# Mutating a minibinder against a Xanthocytophaga CAP domain protein

The target was a CAP domain-containing protein from Xanthocytophaga, or possibly one domain of it: MFVANKMCIYSYLISGFVLTSFFMVGCQKEEKDVEDMRSMLTLVNTIRTAGCQCGSDWIPPAQELTWNDTLSIAADNHATDMSKREYFDHISPEGTSPIQRAQQVGYSGLYIGENIARGYSSMQRVIDDWKASESHCKTMMDTLYTEMGAGRSETYWVQEFGSR

The starting design was a 63-residue minibinder: MKELFSGYTLEELAKLFRKFELNEGNEGNMEEAIIAFFKDLGLPPPTKEQYQAFKEYLKKNQQ

The predicted pose of the binder on its target:
């Protein structure tokens, strides 16, 4: 149903030669991870609709975001890359930025925001710490964005915000 | 609003900013990106008023 970064193979039966079933492995991990990360949207929208004190700045309530699958792919890719190659940065070792990564997976929006975190096993904990951090809070609250995606790999977490 | 932005129209700034983001490796923080952009143009850091006006323009004028 859903396709991961790696080739996602649905199980097919190859008929016509009769004696063997060939199964393409379903991409169950991708579907489960997407569903888990959609809870991130609910948490972010709770913050946006309430308004938030971001450091010294009160940010008034903002419109709710919608989920964007392409941004979620970008977020998951970056989280996976950071955990696999053991780095923690908005900019990849190749020098790619959040907007370049979003464009590489087909996102058409012009403006991208990104929050990253490492060392968390709880979505609520990472949201609380992003909320308590002035720059991350401002990114979650930014009225420029209309949609988001999120990804996680190990203890690495990524939010991608955009508008179209 | 030309004097607010040192002789640039908001449309000119928005076009330049899109190119700046694509070429300069924006880290995904819009406030920091806009500050760096103004510096790249040789402008002083934006005031809160300039920042908000520019963001509002970007929001309303997404081609």
């Amino acid at each position: 149903m859903f396709v991961a970064n790696k080739m996602c193979i649905y199980s097919y039966l190859i008929s016509g030669f009769v004696l063997t079933s060939f199964f393409m492995v379903g991409c169950q991990k991708e579907e489960k991870d997407v569903e888990d990360m959609r809870s991130m949207l609910t948490l972010v929208n709770t913050i946006r609709t309430a308004g938030c004190q971001c450091g010294s700045d009160w940010i008034p309530p903002a419109q709710e975001l919608t989920w964007n699958d392409t941004l979620s792919i970008a977020a998951d890719n970056h989280a996976t890359d950071m955990s696999k190659r053991e780095y923690f940065d908005h900019i990849s070792p190749e020098g790619t930025s959040p907007i370049q990564r979003a464009q590489q997976v087909g996102y058409s929006g012009l403006y991208i925001g990104e929050n990253i975190a490492r060392g968390y096993s709880s979505m609520q904990r990472v949201i609380d710490d992003w909320k308590a951090s002035e720059s991350h809070c401002k990114t979650m609250m930014d009225t420029l964005y209309t949609e988001m995606g999120a990804g996680r790999s190990e203890t690495y977490w990524v939010q991608e915000f955009g508008s179209r | 609003m030309k004097e607010l932005f040192s002789g640039y129209t908001l449309e000119e700034l928005a076009k330049l900013f899109r190119k700046f983001e694509l070429n300069e490796g924006n880290e995904g923080n819009m406030e920091e990106a806009i500050i760096a952009f103004f510096k790249d143009l040789g402008l002083p850091p934006p005031t809160k008023e300039q920042y908000q006006a520019f963001k509002e323009y970007l929001k309303k004028n997404q081609q």

The site on the target included a strand carrying L110 and Y111, a loop running through D142, T143 and L144, and helical patches around I99 and K138. The binder met it with three helices, a connecting loop and its tail.

Every structure and every effect on binding here came from computation, not experiment. Each variant added script-chosen mutations to the best design so far and was compared with it.

## G25L and N29D

In the G25L/N29D variant, predicted recognition of the target was far poorer than in the starting design. In the binder's loop, G25 had grazed target S97, and N29 target S135 and T139. The variant had no reliable docked position. Lost glycine flexibility or the added charge may have been responsible.

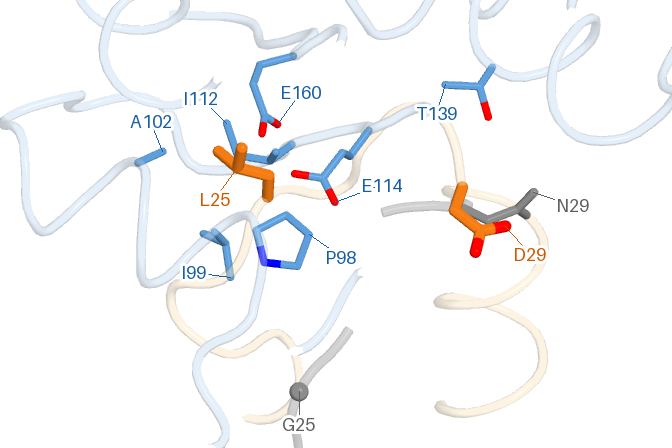
G25L and N29D overlaid on the earlier pose near target I99, E114 and T139, with old side chains gray, new ones orange and target residues blue. Each close-up shows one of several predicted models, with close polar atoms joined by dashes; the text counts only contacts that most of the models share.

## F17L and K55N

F17L and K55N on the binder sent predicted binding sharply down. F17 had rested against target Y111, while K55 formed a salt bridge with target D142. Removing an aromatic ring and a charge together plausibly loosened both patches, though the variant's placement was too uncertain to tell.

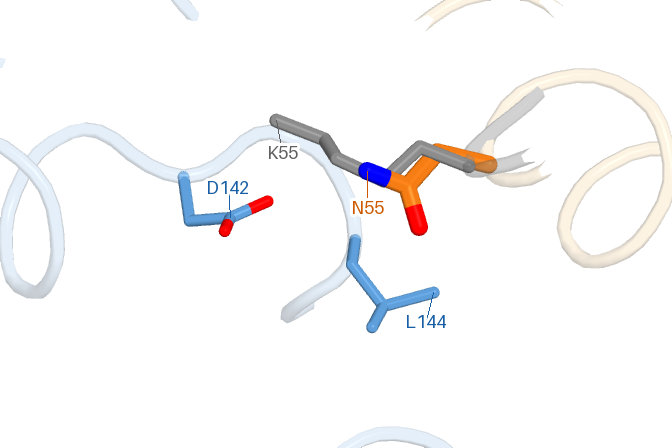
K55N overlaid on the earlier pose beside target D142 and L144.

## E31T and K59M

E31T with K59M rendered the binder far less potent at binding in the model. E31 had paired with target K138, and K59 had leaned on target T143. No dependable pose emerged. Threonine is short and neutral, so losing the salt bridge was one possible cause.

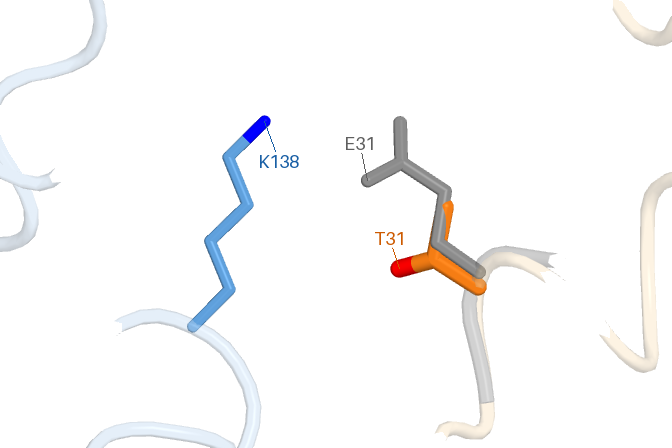
E31T overlaid on the earlier pose next to target K138.

## K55H and Q62R

The computed binding outlook for K55H with Q62R was strongly positive. H55 replaced the salt bridge to target D142 with a hydrogen bond and packing. Where Q62 had hydrogen-bonded to target S163, the longer R62 lay against target Y111, L144 and S163 and bonded to the backbone of T143 and L144. Arginine suits such a spot, offering both a packing surface and hydrogen-bond donors.

Elsewhere, binder N26 and N29 gained contacts with target I91 and S135, respectively, while binder E27 left target H90 and the like-charged D89. Both mutations were carried forward, with neither's share of the gain isolated.

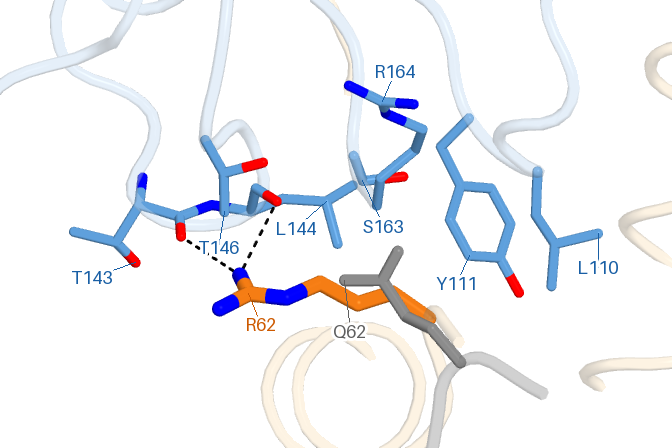
Q62R among target Y111, T143, L144 and S163.

## L22V and Y51W

The L22V/Y51W change seemed to hurt predicted binding. V22 kept the backbone hydrogen bond to target Q100 but lost leucine's packing against target I99, probably because valine is shorter. Y51 had only brushed target D142, and W51 found no lasting contact.

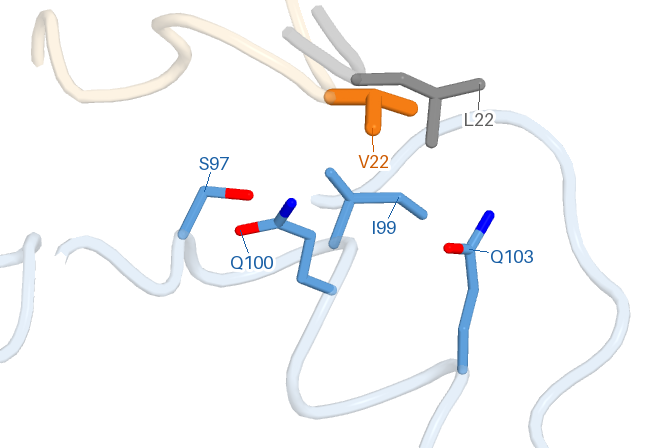
L22V near target I99, Q100 and Q103.

## D40Y and L58M

From what the model said, D40Y with L58M likely enhanced binding. L58 had touched target Y111, whereas flexible M58 reached both Y111 and L144, although binder R62 gave up its packing on L144. Position 40 made no consistent contact before or after. Methionine offered the more visible explanation, but an indirect effect of Y40 remained possible. Both mutations were kept.

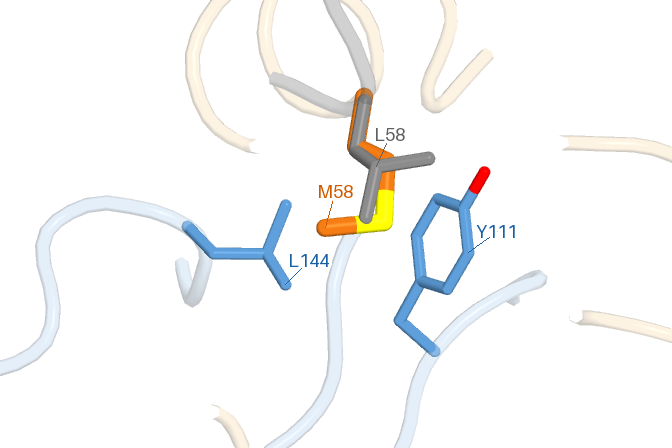
L58M beside target Y111 and L144.

## A14Q and E21A

In the A14Q/E21A variant, modelled recognition was poorer than in the best design so far. Q14 turned a faint contact with target Y111 into a hydrogen bond, and A21 still skimmed target I99 but no longer S97. Binder R18 and R62 both stopped packing against Y111, which may have outweighed the new bond.

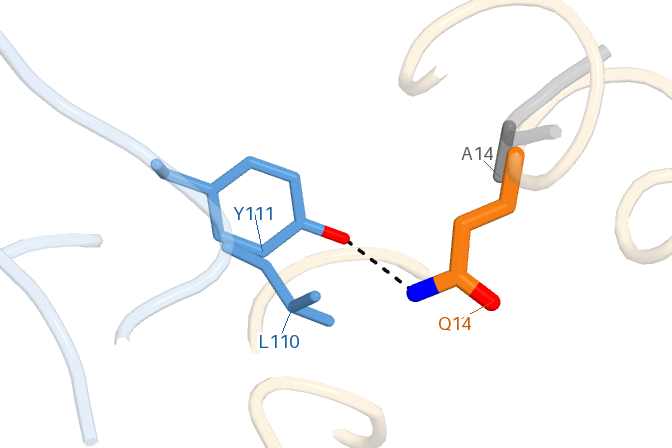
A14Q beside target L110 and Y111.

## F17L and E21K

With F17L and E21K on the binder, predicted binding went down. Position 21, previously at the fringe of target S97 and I99, gained a hydrogen bond to the backbone of target I112. L17, however, scarcely reached target Y111, suggesting that the lost ring packing mattered more.

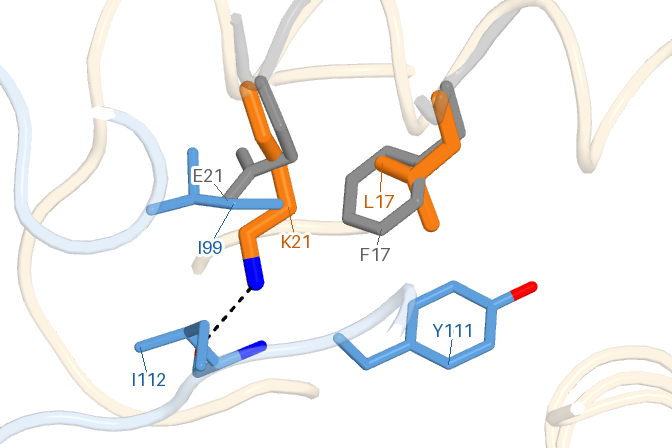
F17L and E21K with target I99, Y111 and I112.

## R18H and A36E

R18H with A36E rendered the binder less potent at binding, by prediction. R18 had spanned target L110 and Y111, but the shorter histidine retained only L110. Position 36 had no stable target contact either way, so any effect there was presumably indirect.

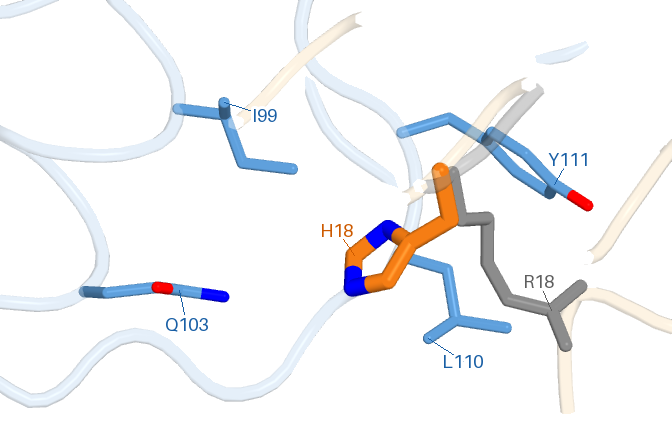
R18H near target Q103, L110 and Y111.

## R18H and E21A

The computed outlook for R18H with E21A was roughly neutral, and the pair was not kept. H18 again lost target Y111, but now bonded to the backbone of L110 as well as packing there. Position 21 stayed peripheral. Binder N29 rearranged around target S135 and K138, while N26 and G28 lost target I91 and E114, respectively. Gains and losses may have cancelled.

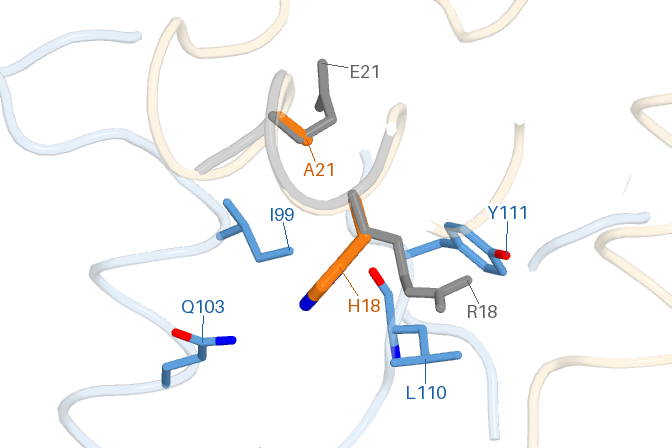
R18H and E21A with target I99, L110 and Y111.

## A14Q and R18H

The A14Q/R18H change appeared to hurt in the model. Q14 again made a hydrogen bond to target Y111 that alanine could not, while H18 kept only target L110. Binder R62 added contacts with target S163 and R164, but these gains apparently did not make up for the packing lost at Y111.

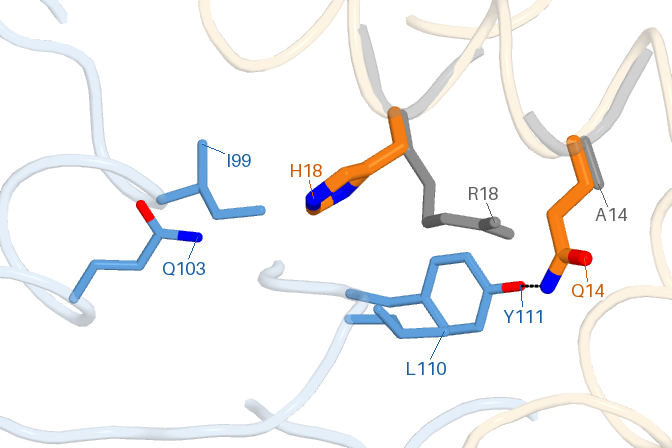
A14Q and R18H near target L110 and Y111.

## N26Y and M30W

According to the model, N26Y with M30W likely diminished binding greatly. N26 had nestled against target I91, and M30 against target L144. The variant could not be placed with confidence, perhaps because the bulky rings did not fit.

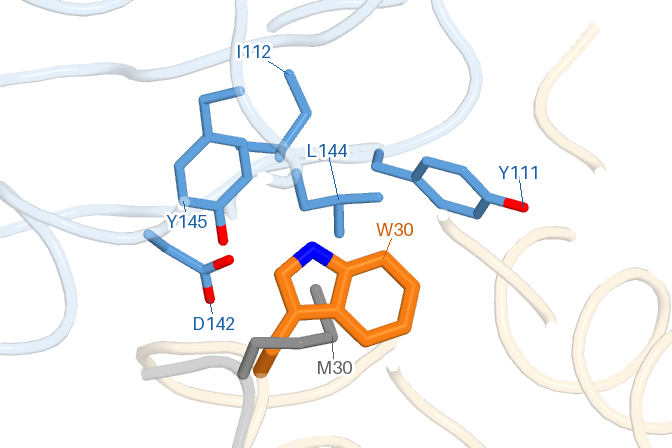
M30W among target Y111, D142, L144 and Y145.

## F17V and Y51H

In the F17V/Y51H variant, predicted recognition was far poorer than in the best design so far. Valine removed the ring that had met target Y111, and histidine altered a marginal contact with target D142. The first seemed the likelier culprit, but there was no trustworthy pose to check.

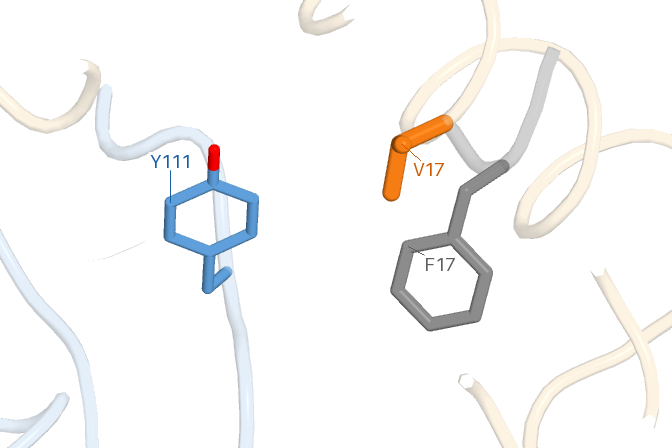
F17V next to target Y111.

## R18Q and K59M

R18Q and K59M on the binder brought computed binding steeply down. Q18 kept target L110 but exchanged packing on Y111 for a hydrogen bond. M59 preserved lysine's packing against target T143 and L144 but lost its hydrogen bond to T143. These modest changes did not fully explain so large a drop.

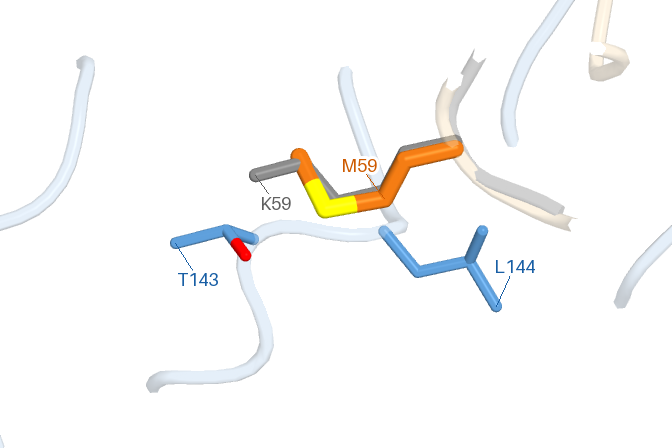
K59M beside target T143 and L144.

## F17Y and L22H

F17Y with L22H left the binder less potent in predicted binding. Y17 still lay against target Y111. H22 kept the backbone bond to target Q100, adding packing there and a hydrogen bond to target Q103. Like valine, though, it lost target I99, hinting that leucine's hydrophobic contact was hard to replace, even with binder E21 now touching I99.

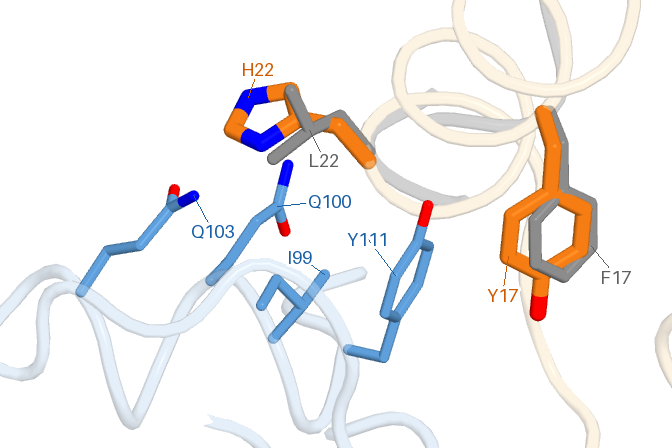
F17Y and L22H with target I99, Q100, Q103 and Y111.

## N29H and M30K

The modelled outlook for N29H with M30K was strongly negative. N29 had hydrogen-bonded to target T139 and the backbone of S135, while M30 had contacted target L144. No convincing pose remained. Histidine may have disrupted those bonds, or a charged lysine may have sat poorly against leucine.

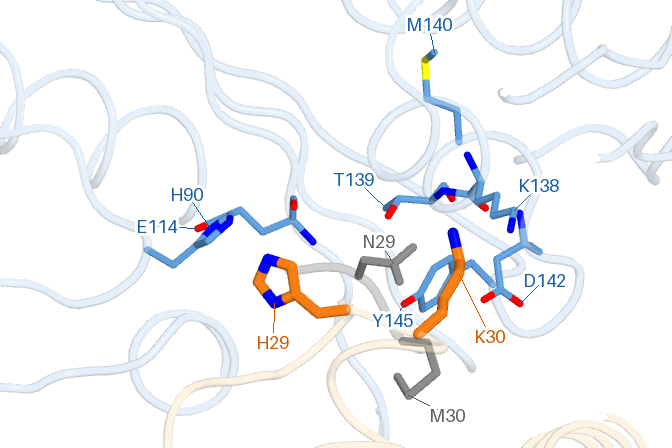
N29H and M30K overlaid on the earlier pose near target E114, T139 and D142.

## R18W and G25F

The R18W/G25F change seemed to hurt predicted binding badly. W18 kept target L110 and bonded to its backbone, but lost Y111. F25 pressed against target I91, S97 and P98, where glycine had made little contact. Yet binder N26 lost target I91 and G28 lost its backbone bond to target E114, suggesting that the added bulk displaced the loop.

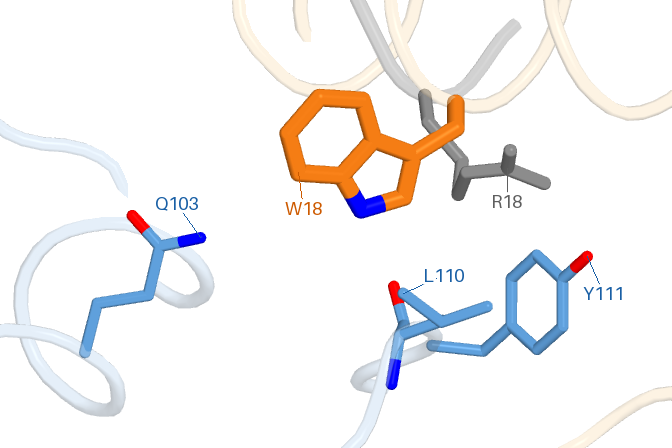
R18W near target Q103, L110 and Y111.

## The final design: D40Y, K55H, L58M and Q62R

The best design overall had a confidently modelled interface and far better predicted binding than the start: MKELFSGYTLEELAKLFRKFELNEGNEGNMEEAIIAFFKYLGLPPPTKEQYQAFHEYMKKNRQ

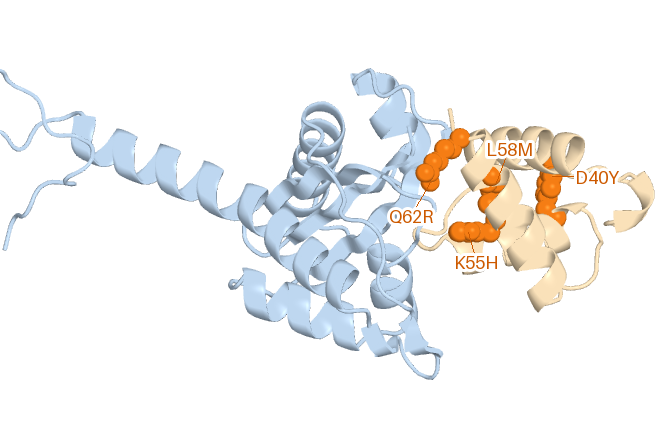
The final complex, with the target pale blue, the binder pale orange and the mutated side chains as orange spheres.

## What this target wants from a binder

Because mutations came in pairs, preferences at single positions are inferences. Above all, the predictions favored packing around target Y111 and L144, supplied by phenylalanine at binder position 17, long arginines at 18 and 62, and flexible methionines at 30 and 58. Leucine at 22 covered target I99.

They also favored polar partners around that packing: H55 for target D142, K59 for target T143, R62 for the backbone of that loop, N29 for target S135 and T139, and acidic E31 for target K138.

The predictions argued against bulky residues in the binder's loop at 25 and 26, smaller side chains at 17 and 22, and methionine at 59. Above all, trading packing on target Y111 for new hydrogen bonds broke even at best.